Fitting a nanobody to a mixed polar and nonpolar site

A surface that sets charged side chains beside leucines and alanines poses a chemical problem: a binder must cover the nonpolar parts without burying a charge that lacks a partner. Such a site was presented by a gammaproteobacterial protein annotated as a DSP-PTPase phosphatase fused to an NAD+ kinase domain.

Target sequence, possibly a single domain: MSALKNLKTIILSSTLLIVAACSAENAPDSTNATVLNQVSIKNQANPEPSIYTGGQPSQEALTALSKAGVKHVINLRPLQEQSKTQDWSEAEFVESLGMQYHSIPVAGAADVNLENATKLADLIKSIDGEATFLHCASSNRVGALKALHEGAVNGANSDQAIAEGKRWGLGSLEPLVRDQLNNPQ

Starting nanobody: QVQLVESGGGSVQAGGSLRLSCAASGYTYKFKTMGWFRQAPGKEREGVAALDTSSGSTYYADSVKGRFTVSLDNAKNTVYLQMNSLKPEDTALYYCAADLEPPDPDPFTFDDAYWGQGTQVTVSA

Co-folded model of the target and the binder:
Amino acid sequence: MSALKNLKTIILSSTLLIVAACSAENAPDSTNATVLNQVSIKNQANPEPSIYTGGQPSQEALTALSKAGVKHVINLRPLQEQSKTQDWSEAEFVESLGMQYHSIPVAGAADVNLENATKLADLIKSIDGEATFLHCASSNRVGALKALHEGAVNGANSDQAIAEGKRWGLGSLEPLVRDQLNNPQ
Amino acid sequence: QVQLVESGGGSVQAGGSLRLSCAASGYTYKFKTMGWFRQAPGKEREGVAALDTSSGSTYYADSVKGRFTVSLDNAKNTVYLQMNSLKPEDTALYYCAADLEPPDPDPFTFDDAYWGQGTQVTVSA
Repeated sequence: MSALKNLKTIILSSTLLIVAACSAENAPDSTNATVLNQVSIKNQANPEPSIYTGGQPSQEALTALSKAGVKHVINLRPLQEQSKTQDWSEAEFVESLGMQYHSIPVAGAADVNLENATKLADLIKSIDGEATFLHCASSNRVGALKALHEGAVNGANSDQAIAEGKRWGLGSLEPLVRDQLNNPQ
Repeated sequence: QVQLVESGGGSVQAGGSLRLSCAASGYTYKFKTMGWFRQAPGKEREGVAALDTSSGSTYYADSVKGRFTVSLDNAKNTVYLQMNSLKPEDTALYYCAADLEPPDPDPFTFDDAYWGQGTQVTVSA
């Protein structure tokens, strides 16, 4: 028992153990970090225990997510956008790995709106805590819809909503989201 | 709401010229890239010309270099496409697009952009 505890502190001699061992009580988070380190997904994040976000995954990345226990993939890319850069069906490949595929097409900035933010939030609620990967091309639209929902539905102020959207991958769409939150239609 | 309205399309004989305009309105922020795309029947939509709104740098598809010029009038929030020496293969529906992303690394990646409705250009032999 004490040898395992001392092993955590002694491992410093190998210098590969610069991680903060004092957070050991959150062991599931270290497992999730290991999974993220084994896949290469643009702008990948794990904003909540069951939620992974990012840009377009490769087939290798989708396979790794499935092996790590991800059960759902939500794709915000319209098919015509995605087909410009890939010749395989994401829906078919995701389902061949035993995951459920969901599509909420967000065609550019005009589809970054409350209707689609609500669709996304309702879908996540229906998944009921099963591990889910959400993506678009870069994560930008994922974070944008999250921010819109936080502000327009959950009552967050614009700064709080934007900060939450950034945790989910919001980037260059921030000015658009802020404008919608400050000037609701 | 954001609107991109193209105009200036029409029919012209090969060797002729047209000037397309795209008026942008309905926003309080600045787009970092504005551009022109085209789609011929049965073909994929392709990038034609793009402009970095801050630096003024321009980018062109190889098929139009030397013949087409993109420009921006900041005072009117209007981007233009001057099309000279038109060929029958330039026949397409031309779209304006505006993006909050800069043109680097790929000046024709407009995945998060606003799009206009398009204006038809027809070039007869």

All structures and effects below were computed, and none was confirmed by experiment. Numbering is sequential along each chain, and every substitution was in the nanobody, where positions 28 and 29 lie in CDR1 and 100 to 114 in CDR3.

The first design changed L to F at position 100, D to Y at 111 and D to E at 112. L100 had touched target S172 and L173, D111 lay near the like charge of target E81, and D112 bonded to target N140 and R141. Predicted affinity improved, and this became the current lead. F100 also reached target L176, Y111 formed a backbone hydrogen bond with target G108, and E112 kept its polar bonds while resting against R141. Better packing and relief of repulsion may both have contributed.

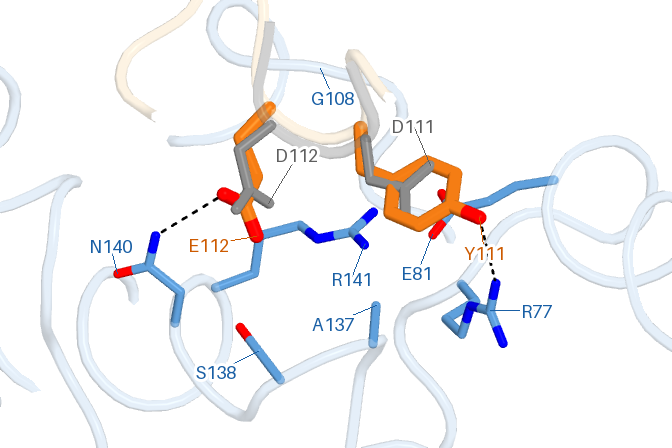
D to E at 112 and D to Y at 111 near target E81, N140 and R141, with old side chains gray, new ones orange and target residues blue. These views use one predicted model apiece and draw its polar contacts as dashes; some don't hold up in repeat predictions, and the text doesn't count them.

The next design changed Y to F at position 29, E to L at 101 and A to N at 113. Y29 had covered target P175, L176 and D179, E101 hydrogen-bonded to target S172, and A113 paired backbones with target A109. The predicted interaction was far weaker than the current lead's, and the binder could not be placed reliably. Leucine's inability to bond with S172 was one possible cause.

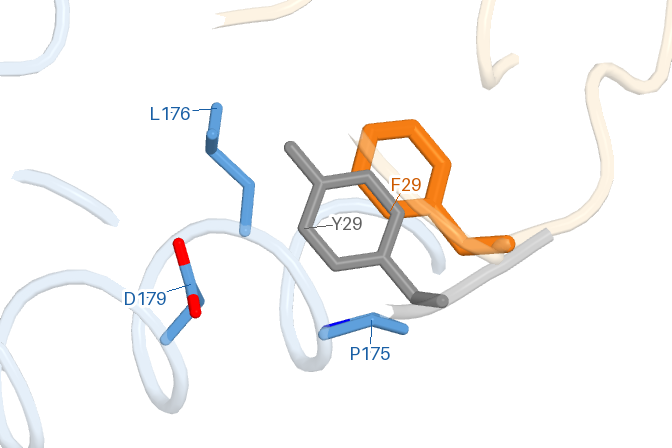
Y to F at 29, with target P175, L176 and D179.

Another design combined F to R at position 100, Y to K at 111 and Y to W at 114. These residues had lain against target L173, E81 and A109, respectively. The variant looked like a much worse binder in the model, with no dependable pose. Arginine probably suited the leucine surface poorly, although its effect was not isolated.

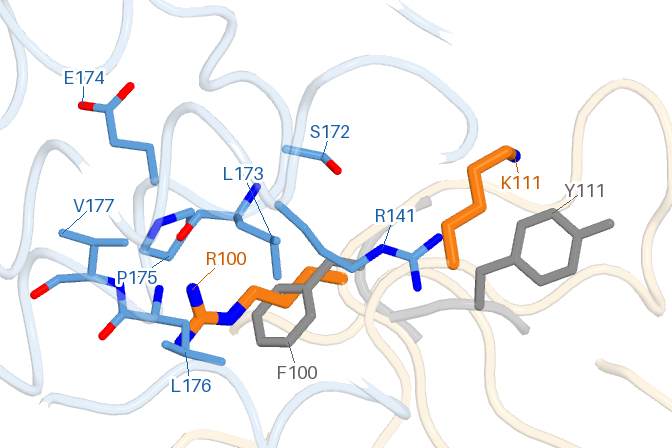
Y to K at 111 and F to R at 100, overlaid on the lead's pose, with target R141, L173 and L176.

Y to K at position 111 was then joined by E to V at 112 and Y to F at 114. Y111 had touched target E81, E112 formed a salt bridge with target R141, and Y114 covered target A109, A110 and L176. The set was predicted to reduce affinity sharply, and its placement was uncertain. Valine could not have maintained the salt bridge.

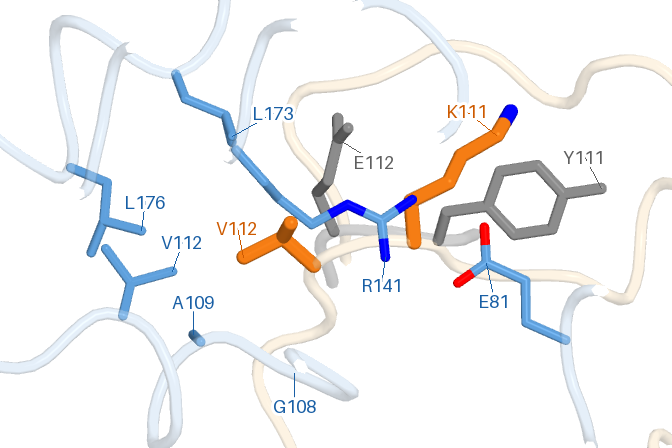
E to V at 112 and Y to K at 111, with target E81, R141 and L173.

Y to K at position 111, which had contacted target E81 and A137, was also paired with E to N at 112, the partner of target N140 and R141. The modelled complex suggested much weaker binding and had no settled geometry. Exchanging an acid for an amide while adding a lysine may have been unfavorable so near R141.

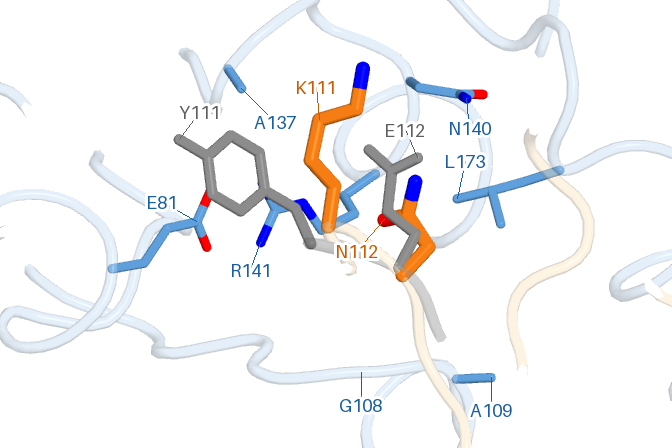
E to N at 112 and Y to K at 111, with target E81, N140 and R141.

The following design changed F to Y at position 100, Y to G at 111 and E to M at 112, residues that had met target L176, E81 and R141, respectively. Predicted affinity fell well below the current lead's, and no trustworthy arrangement emerged. Methionine offered length without charge, and glycine removed a whole ring, so either could have mattered.

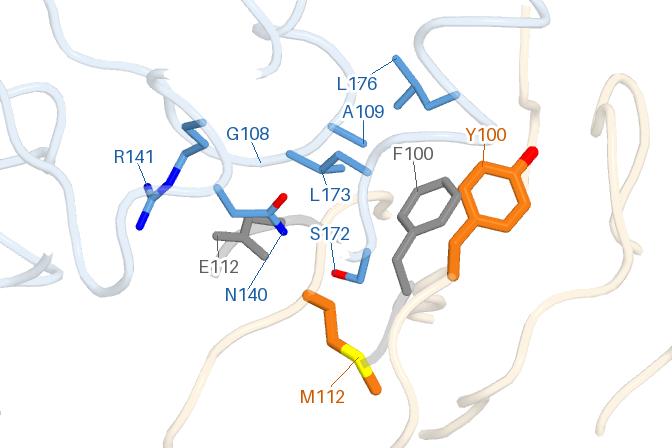
E to M at 112 and F to Y at 100, overlaid on the lead's pose, with target R141, L173 and L176.

Y to F at position 29 was next combined with Y to F at 114. The first tyrosine had covered target P175, L176 and D179, and the second target A109, A110 and L176. The interaction was predicted to be stronger, making this the current lead. Both rings kept their neighbors, so the contacts did not clearly explain the gain, though shedding hydroxyls may have eased burial. In this model Y111 also hydrogen-bonded to target R77.

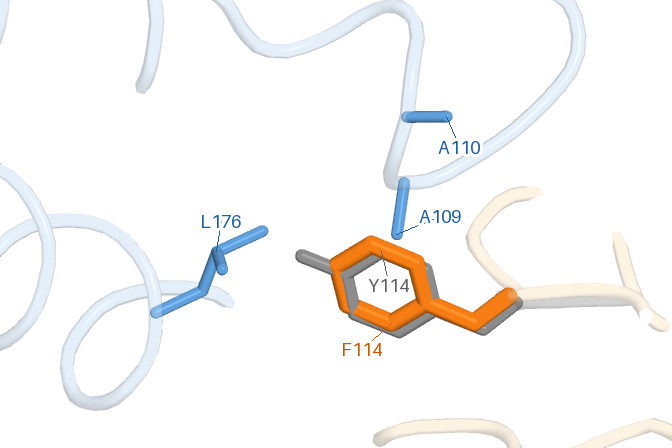
Y to F at 114, with target A109, A110 and L176.

From this lead came F to L at position 100, Y to G at 111 and F to Y at 114. Both phenylalanines had touched target L176, while Y111 engaged target R77, E81 and A137. The variant looked like a far poorer binder in the prediction. G111 bonded through its backbone to target G108 and R141, and binder E101 gained hydrogen bonds, but E112 lost its bond to target N140 and F29 left L176 and D179. Since L100 and Y114 had been accommodated earlier, glycine was the likeliest cause of this rearrangement.

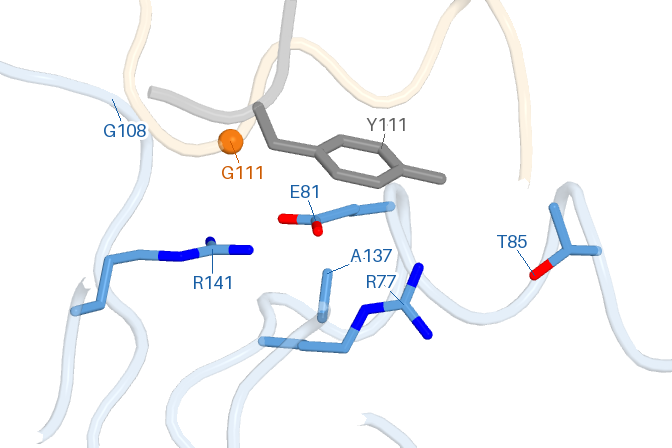
Y to G at 111, with target R77, E81, G108 and R141.

Another design changed F to W at position 100, Y to F at 111 and A to L at 113. F100 had rested on target L173 and L176, Y111 bonded to target R77, and A113 to the backbone of target A109. The combination was computed to be strongly affinity-reducing, with no credible docking. Added bulk at 100 or 113 may have crowded the interface.

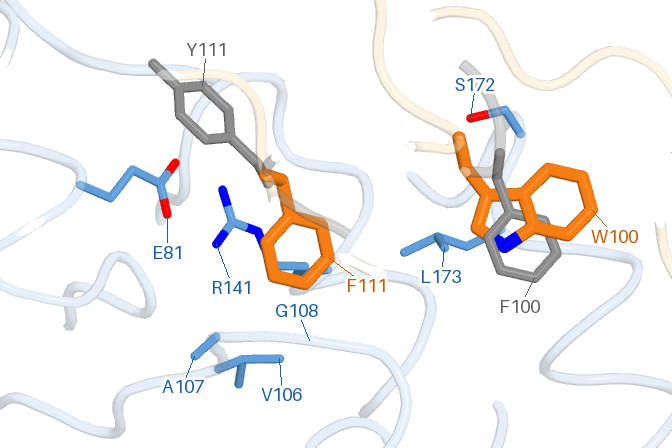
Y to F at 111 and F to W at 100, with target E81, R141 and L173.

F to Y at position 29, against target P175, L176 and D179, was paired with Y to L at 111, against target R77, E81 and A137. As modelled, the variant seemed about as good a binder as the current lead, which was retained. Y29 kept the same contacts, whereas L111 touched only E81. Unless the substitutions offset each other, neither the R77 bond nor the absence of a hydroxyl at 29 mattered greatly.

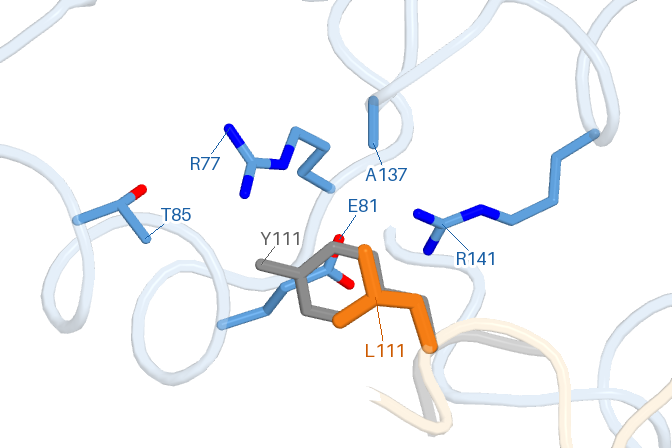
Y to L at 111, with target R77, E81 and A137.

The next design changed Y to F at position 111, A to L at 113 and F to I at 114. Y111 had bonded to target R77, and the other two residues adjoined target A109. Predicted affinity declined steeply, and the binding mode was unresolved. With the R77 bond apparently dispensable, suspicion fell more on the reshaped side chains beside A109.

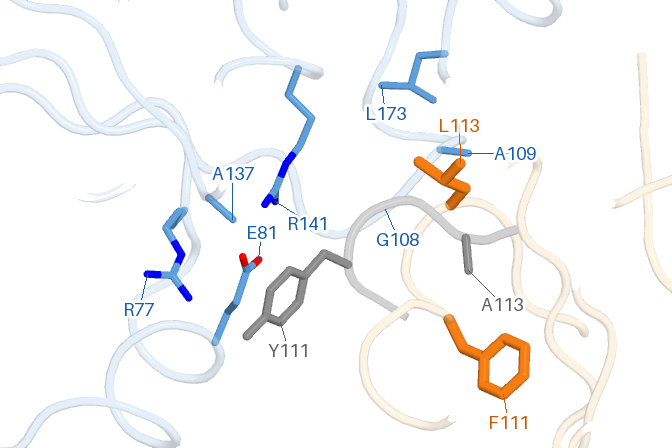
Y to F at 111 and A to L at 113, overlaid on the lead's pose, with target R77, E81 and A109.

T to I at position 28 and F to I at 29 were combined with F to Y at 100. T28 had only grazed target D179, while both phenylalanines contacted target L176. The computed interaction was much weaker, and the nanobody's position was doubtful. Losing the flat ring at 29 or adding a hydroxyl at 100 could have disturbed this nonpolar patch.

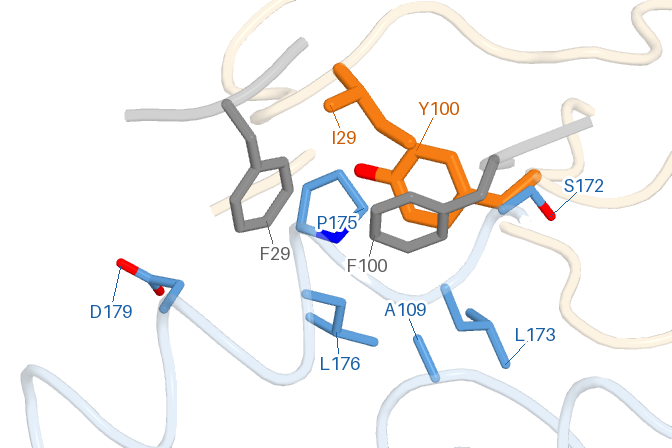
F to Y at 100 and F to I at 29, with target L173, P175 and L176.

E to L at position 112 then accompanied F to I at 114. E112 had bonded to target N140 and R141, and F114 covered target A109, A110 and L176. The variant looked like a considerably worse binder, and the model gave no reliable complex. Giving up both a charge pair and an aromatic surface was a plausible explanation.

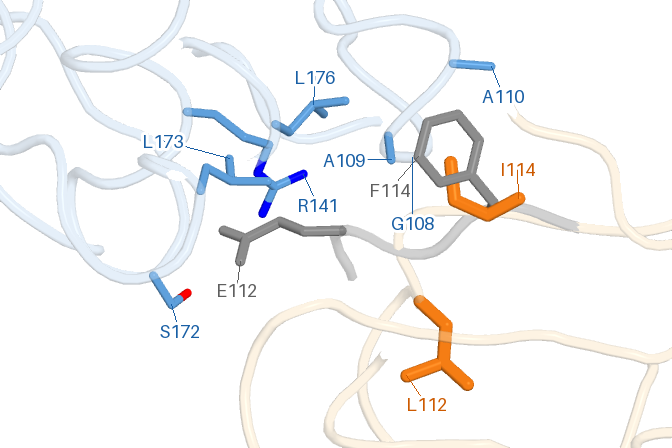
E to L at 112 and F to I at 114, overlaid on the lead's pose, with target A109, R141 and L176.

Another design changed F to L at position 29, E to R at 101 and F to L at 114. The rings had flanked target L176, and E101 bonded to target S172. The set was predicted to lower affinity greatly. L29 retained only target P175 and L114 only target A109, R101 merely brushed target N140 and S172, and binder F100 left target L173. The leucines seemed too small to cover the patch, though the charge reversal may have shared the blame.

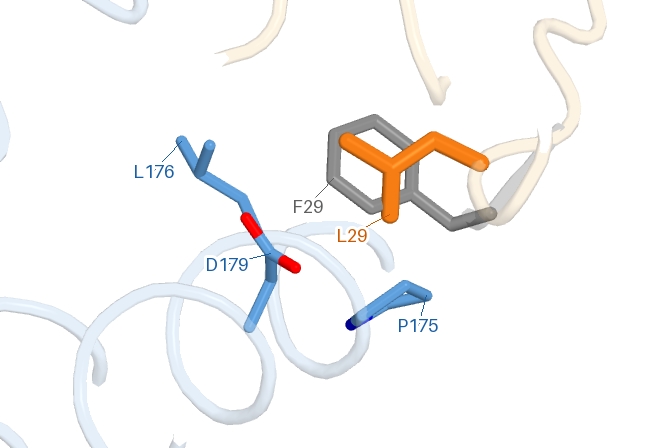
F to L at 29, with target P175, L176 and D179.

Y to F at position 111 was combined with E to V at 112 and F to Y at 114. The old residues had engaged target R77, R141 and A109, respectively. In the model this was seemingly a far weaker binder, with no convincing pose. Because tyrosine at 114 and loss of the R77 bond had each been tolerated, removal of the acid at 112 was the likeliest cause.

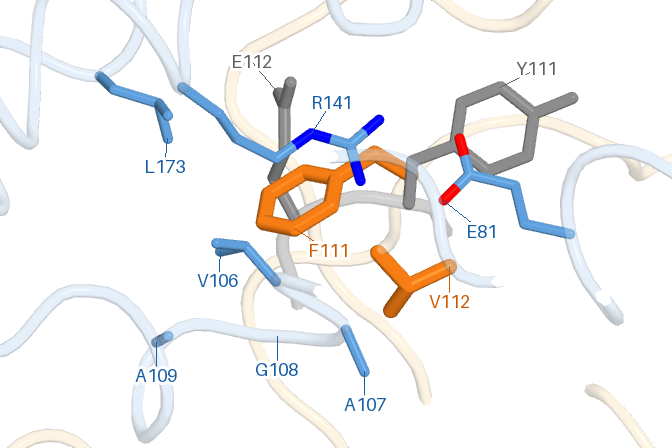
Y to F at 111 and E to V at 112, with target E81, R141 and L173.

The best design overall was therefore the seventh, carrying F29, F100, Y111, E112 and F114. It was predicted to bind far better than the starting nanobody, through a confidently modelled interface.

Final sequence: QVQLVESGGGSVQAGGSLRLSCAASGYTFKFKTMGWFRQAPGKEREGVAALDTSSGSTYYADSVKGRFTVSLDNAKNTVYLQMNSLKPEDTALYYCAADFEPPDPDPFTFYEAFWGQGTQVTVSA

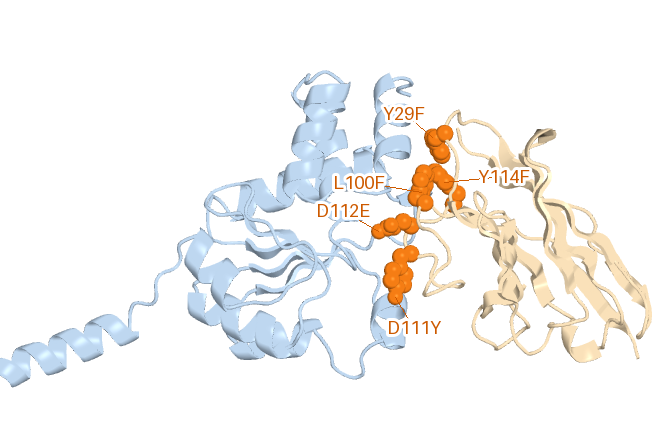
The final complex, with the target pale blue, the binder pale orange and side chains that differ from the start as orange spheres.

For this target, the predictions favored aromatic rings at binder positions 29, 100 and 114, gathered around target L176, and an acid at 112 to meet target N140 and R141. Phenylalanine served at all three ring positions, with tyrosine apparently acceptable at 29. Position 111 suited a sizeable uncharged residue, tyrosine or leucine, beside target E81. The best designs also kept E101 for target S172 and a small A113 against the backbone of target A109. Although no substitution was tested alone, the predictions argued against neutralizing 112, placing glycine or lysine at 111, enlarging 113, or replacing the rings at 29 and 114 with aliphatic side chains.